Q: What is the target, and where does the binder sit?

A: It is a YkgJ family cysteine cluster protein from Ignicoccus. A nanobody sits against a helix and neighbouring strands and loops. The structures and binding effects described here, however plausible, are only computed predictions.

Q: These are the sequences, each numbered sequentially along its chain.

Target: MERYKTIKVDSKFRFKCTRRAFCCRGGPNVSLTVHDLIRIAKFLKKDWRELIPTYVKVIVADFVPFLALRGVRGECVFLRKGEEGYECEIYPVRPYRCKLYPIIPKAIGSEEVYLDLKCPGLWEGPEKGVPKESLERYYKEVKEHYEIIMKYILQGLEPEEALEKAVEELWSRVEPVEDEGLPP

Starting nanobody: QVQLVESGGGLVQPGGSLRLSCAASGSDDYPLMAGWYRQAPGKQRELVAHIFDPDLIFYADSVKGRFTISRDNAKNTVYLQMNSLKPEDTAVYYCNEIWSPIPDLFGPDGDGISSWGQGTQVTVSS

In the first round, does the binder gain or lose affinity with Tyr30Val + Leu56Gln + Phe58Met + Tyr59Met?

A: It is predicted to lose affinity. Originally, CDR1's Tyr30 touches target Ala107, while CDR2's Leu56 and Phe58 cover the target helix from Lys143 to Leu154. The variant has no reliable pose, so the cause is unclear.

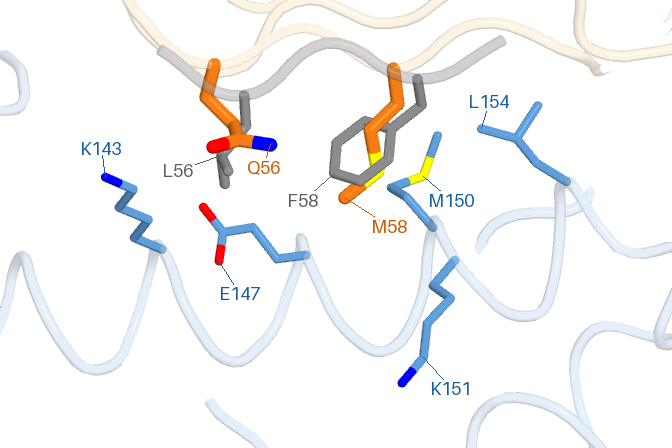
Phe58Met and Leu56Gln near target Glu147 and Met150, with old side chains gray, new ones orange and target residues blue. In every panel, a dashed line is a polar contact in that particular model; some don't hold up in repeat predictions, and the text doesn't count them.

Q: Could Leu56Phe + Tyr59Phe weaken the interaction?

A: Yes, it likely does. Binder Tyr59 only grazes target Leu154, whereas Leu56 rests on target Lys143 and Glu147. A ring may fit poorly there, but no dependable pose emerges to show it.

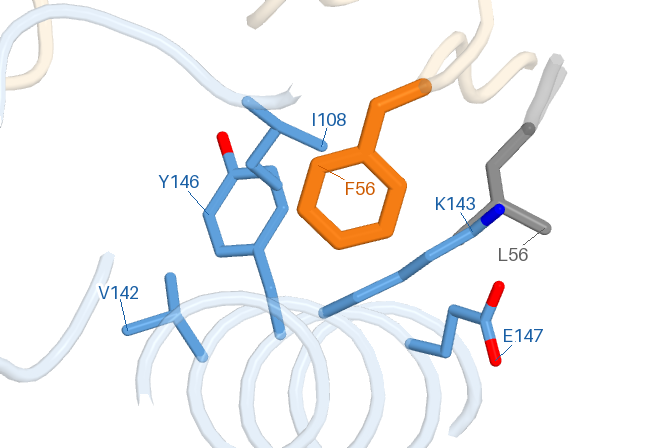
Leu56Phe near target Lys143, Tyr146 and Glu147.

Q: Would Ala34Gly + Asp53Tyr leave binding unaffected?

A: No, predicted binding rises greatly, and this becomes the running best. Neither new residue, in CDR1 and CDR2 respectively, holds a steady contact. Instead the pose shifts: binder Phe52 gains target Met150, Pro54 gains target Ala107, and Phe58 trades target Leu154 for Tyr146. The benefit may therefore be indirect.

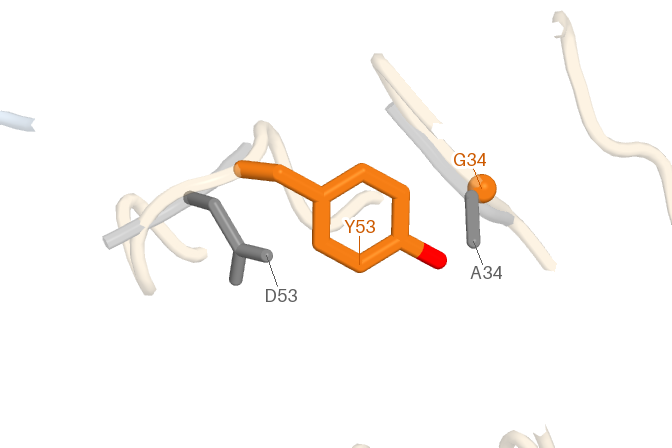
Asp53Tyr and Ala34Gly, with the old binder laid onto the new pose and no target residue close enough to draw.

Q: Is Phe52Trp + Pro54Glu + Asn96Ser + Pro108Ser beneficial, detrimental or neutral?

A: Detrimental, by prediction. Binder Trp52 keeps the same partners, but Glu54 loses target Ala107. In CDR3, Ser96 still hydrogen-bonds to target Asp62 but no longer packs against it, and Ser108 leaves target Phe66. The pose shifts, and lost packing plausibly contributes.

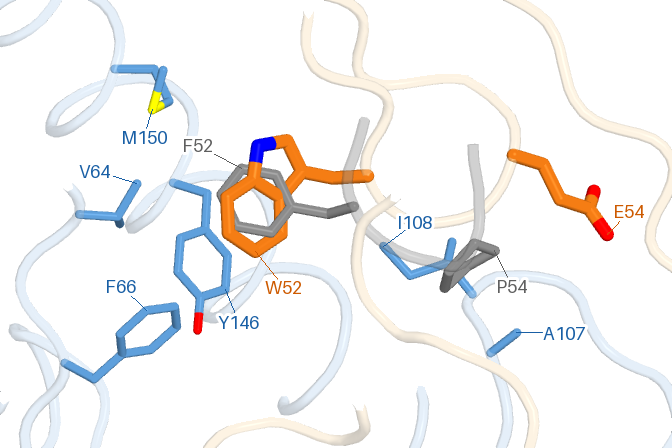
Phe52Trp and Pro54Glu near target Phe66, Ala107, Tyr146 and Met150.

Q: Does Leu56His + Phe58Trp hurt or help?

A: It is expected to hurt badly. Binder Leu56 and Phe58 lie along target Lys143, Tyr146, Glu147 and Met150. A polar ring and a bulkier one may disturb that fit, though the variant cannot be placed reliably.

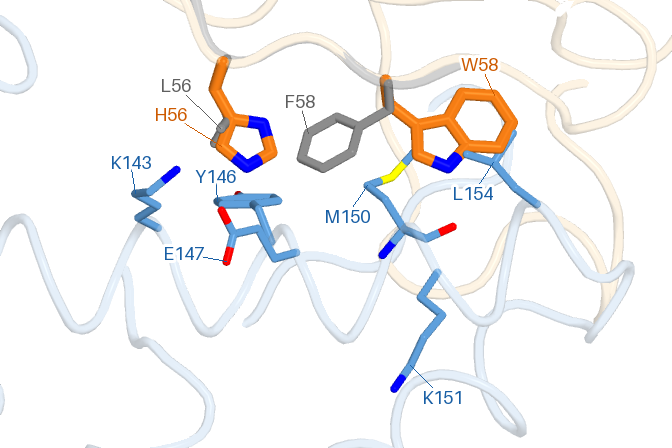
Phe58Trp and Leu56His laid onto the earlier pose, near target Tyr146, Glu147 and Met150.

Q: How does Tyr53Asp + Pro108Val compare with the running best?

A: It outperforms it in the predictions and is carried forward. Where binder Tyr53 had no steady partner, the restored Asp53 packs against target Ile108 and hydrogen-bonds to its backbone. Binder Val108 keeps proline's nonpolar contact with target Phe66. The hydrogen bond may help, but the two contributions cannot be separated.

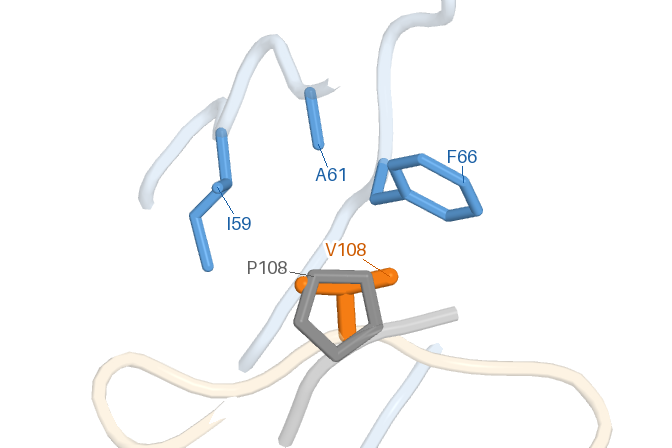
Pro108Val near target Ile59, Ala61 and Phe66.

Q: Does Asp53Trp + Phe58Lys + Pro103Tyr + Asp109Leu gain or lose affinity?

A: It loses a great deal of predicted affinity, with no trustworthy pose. The changes remove binder Asp53's hydrogen-bonding carboxylate and put a charge in place of Phe58's ring. They also replace CDR3's Pro103, against target Tyr4 and Tyr114, and Asp109, against target Asn29. Any could matter.

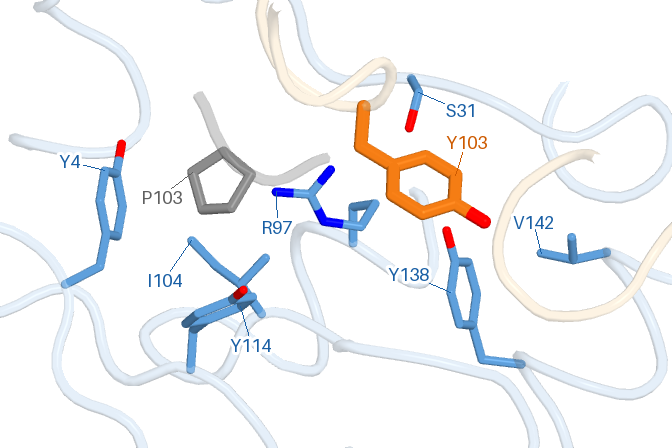
Pro103Tyr laid onto the earlier pose, near target Tyr4 and Tyr114.

Q: Could Phe52Leu + Ser114Gln weaken the interaction?

A: Yes, that is the expectation. Binder Phe52 spans target Phe66, Tyr146 and Met150, while the smaller leucine reaches only Tyr146. In CDR3, Gln114 loses serine's hydrogen bond to target Asp62. Contacts gained elsewhere apparently do not compensate.

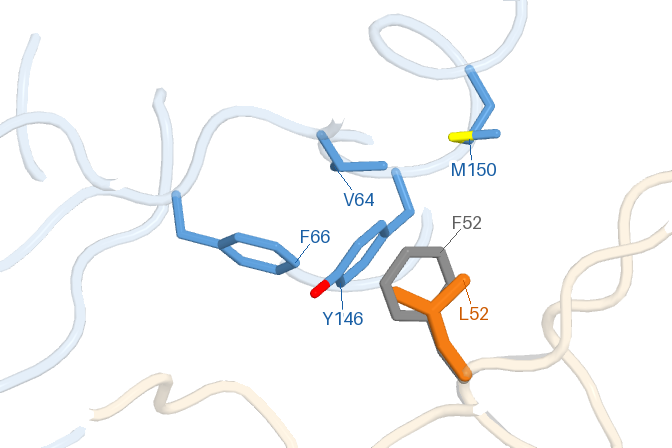
Phe52Leu near target Val64, Phe66, Tyr146 and Met150.

Q: Would Asp55Glu + Ile102Val + Asp104Gly + Leu105Ile leave binding unaffected?

A: No, modelled binding rises, making this the running best. Binder Glu55, one carbon longer than aspartate, turns glancing contacts into packing on target Ile108 and a salt bridge with Lys143. Yet in CDR3, Gly104 gives up a salt bridge to target Arg97, Ile105 leaves target Lys106 and Ala107, and Val102 still just brushes target Tyr4. The contacts only partly explain the gain.

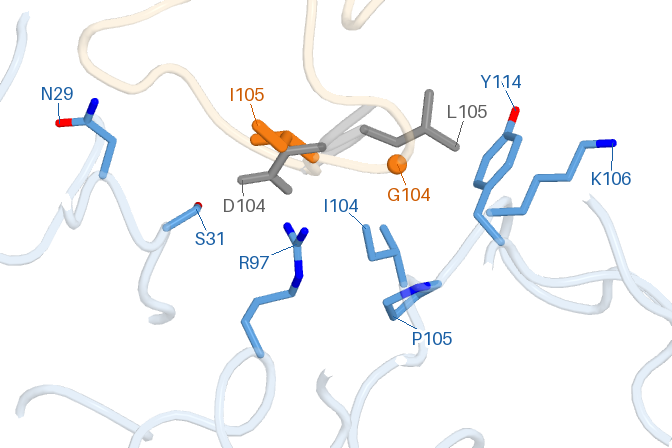
Asp104Gly and Leu105Ile near target Ser31, Arg97 and Lys106.

Q: Which label fits Asp53Glu + Gly104Ser: beneficial, detrimental or neutral?

A: Detrimental, as computed. Binder Glu53 keeps the backbone hydrogen bond to target Ile108 and also reaches Ala107, while Ser104 adds a hydrogen bond to target Arg97. These contacts do not explain the loss.

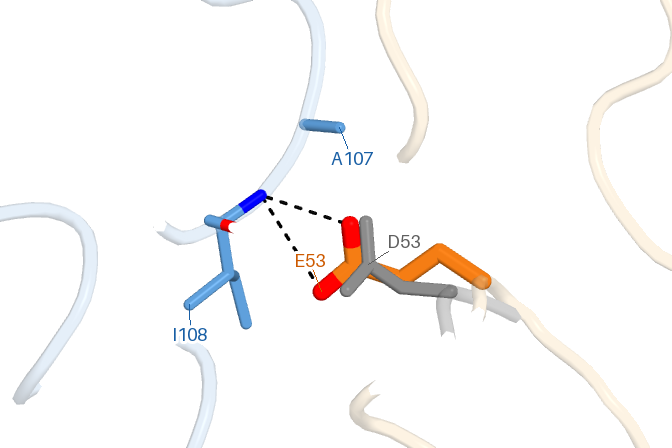
Asp53Glu near target Ala107 and Ile108.

Q: Does Phe52Tyr + Glu55Tyr + Gly104Ser + Gly107Asn hurt or help?

A: It is predicted to hurt severely, and the pose is uncertain. Binder position 52 brings a hydroxyl to a largely nonpolar patch, and position 55 can no longer pair its charge with target Lys143. Replacing two lightly touching CDR3 glycines may also restrict the loop.

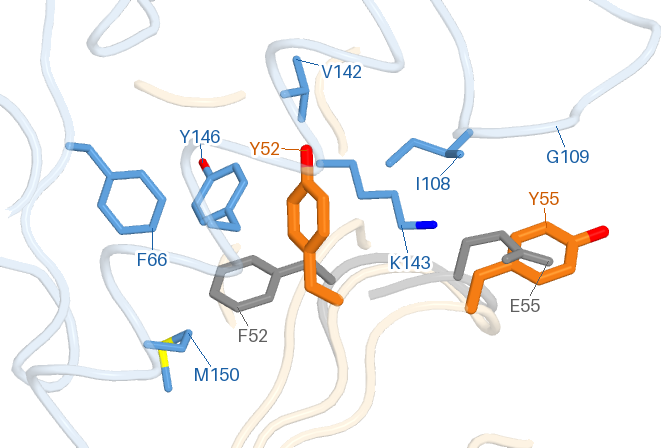
Phe52Tyr and Glu55Tyr near target Phe66, Lys143, Tyr146 and Met150.

Q: How does Asp53Met + Pro103Gln + Ile105Asn + Asp109Asn compare with the running best?

A: It falls far short in predicted affinity. Binder Met53 loses the hydrogen bond to target Ile108, Gln103 leaves target Tyr4 and Tyr114, Asn109 leaves target Asn29, and Asn105 has no steady partner. The pose shifts and binder Glu55's salt bridge breaks, suggesting widespread loosening.

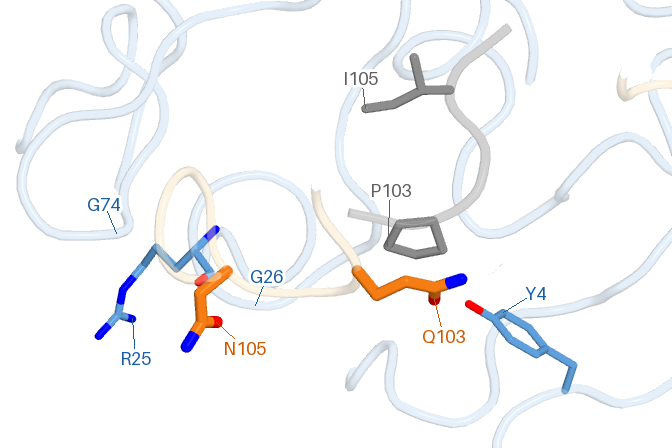
Pro103Gln and Ile105Asn near target Tyr4, Arg25 and Gly26, with the old binder laid onto the new pose.

Q: Does Met33Ala + Val102Ser gain or lose affinity?

A: Neither, by prediction, so the running best stays. In CDR1, Ala33 drops methionine's contacts with target Asp62 and Phe66, while binder Ser102 still skims target Tyr4. Binder Glu55's salt bridge also goes, but new contacts from binder His50 to target Val64 and binder Ile105 to target Pro105 may compensate.

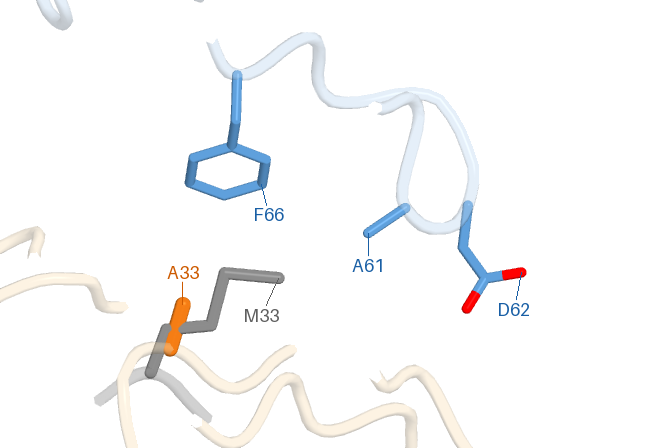
Met33Ala near target Ala61, Asp62 and Phe66.

Q: Could Leu56Phe + Phe58Val + Asn96Tyr + Pro103Ala weaken the interaction?

A: Yes, likely by a wide margin. Binder Phe56 adds target Glu147, but Val58 holds only target Met150, Tyr96 loses the hydrogen bond to target Asp62, and Ala103 has no steady contact. The nanobody adopts a different pose, so blame is hard to assign.

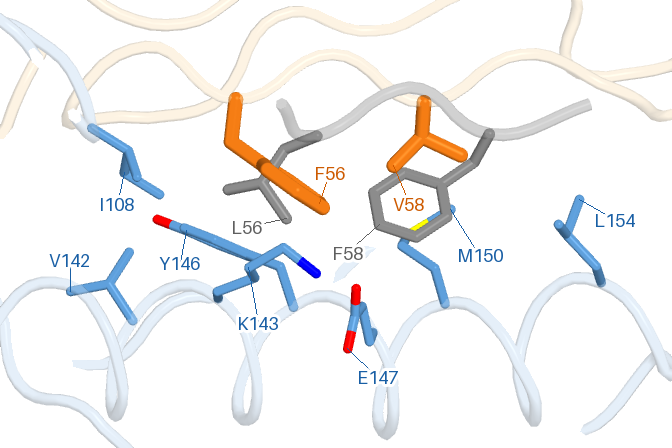
Leu56Phe and Phe58Val near target Lys143, Tyr146, Glu147 and Met150.

Q: Would Tyr30Arg + Met33Leu + Phe58Tyr + Asp111Asn leave binding unaffected?

A: No, predicted binding drops sharply. Binder Arg30 loses target Tyr4, Leu33 loses target Asp62 and Phe66, and CDR3's Asn111 loses a faint touch on target Asn29. Binder Tyr58 keeps phenylalanine's partners. Ala33 shed the same contacts as Leu33 without net cost, so that loss alone is a weak explanation.

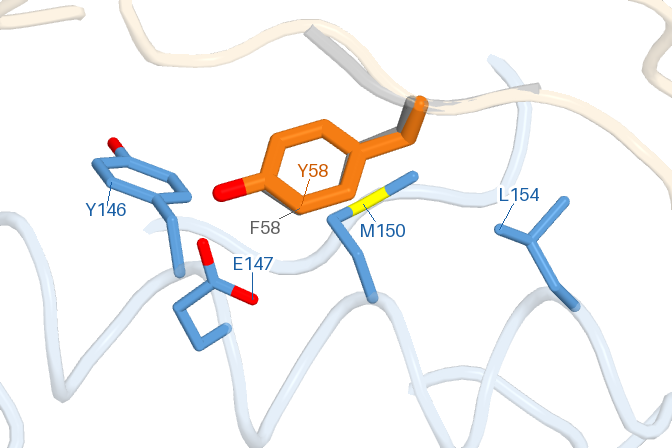
Phe58Tyr near target Tyr146, Glu147, Met150 and Leu154.

Q: Is Met33Ala + Glu55Asp + Val102Ser + Phe106Met beneficial, detrimental or neutral?

A: Neutral in the predictions, and it is not kept. Binder Ala33 and Ser102 behave as before, and Asp55 touches target Ile108 without a salt bridge. In CDR3, Phe106 lies against target Ile108, Tyr138, Tyr139 and Val142. Methionine keeps Val142 and packs on target Thr33, His145 and Tyr146, suggesting that a flexible nonpolar chain can serve too.

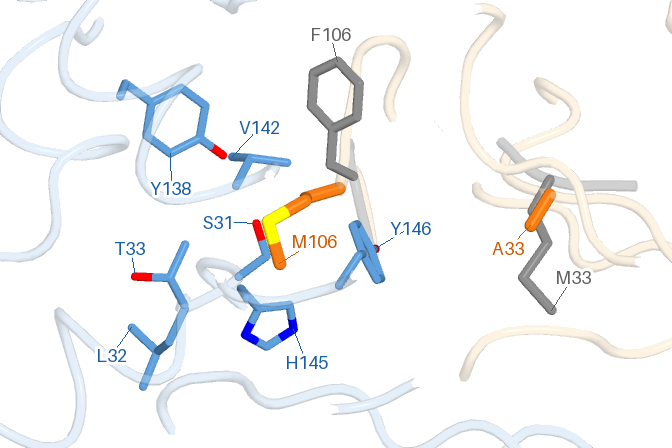
Phe106Met and Met33Ala, with target Ser31, Thr33, Val142, His145 and Tyr146.

Q: Which design is best overall?

A: The one from round nine, predicted to bind far better than the start, with a confidently modelled interface. It carries Ala34Gly + Asp55Glu + Ile102Val + Asp104Gly + Leu105Ile + Pro108Val, with Asp53 restored.

Final nanobody: QVQLVESGGGLVQPGGSLRLSCAASGSDDYPLMGGWYRQAPGKQRELVAHIFDPELIFYADSVKGRFTISRDNAKNTVYLQMNSLKPEDTAVYYCNEIWSPVPGIFGVDGDGISSWGQGTQVTVSS

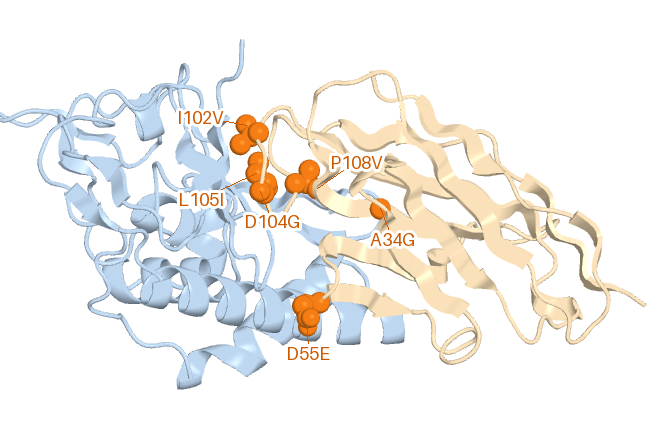
The whole final complex, target pale blue and binder pale orange, with side chains that differ from the start as orange spheres.

Q: What does this target want from a binder?

A: The predictions favor a nonpolar CDR2 face of Phe52, Leu56 and Phe58 over the target's Tyr146 and Met150 region. Beside it, they favor binder Asp53 at the target's Ile108 backbone and Glu55 near target Lys143, although variants without that salt bridge can hold level.

In CDR3, they favor Asn96 and Ser114 hydrogen-bonding to target Asp62, Pro103 against target Tyr4 and Tyr114, glycine at 104, and nonpolar side chains at 106 and 108. Gly34 belongs to the one large gain, despite making no steady contact. Binder positions 33 and 102 tolerate smaller residues.

The predictions argue against replacing binder Phe52, Leu56, Phe58 or Pro103, even with close relatives, and against assuming that extra contacts mean tighter binding. Every round combines changes, so these preferences remain inferences.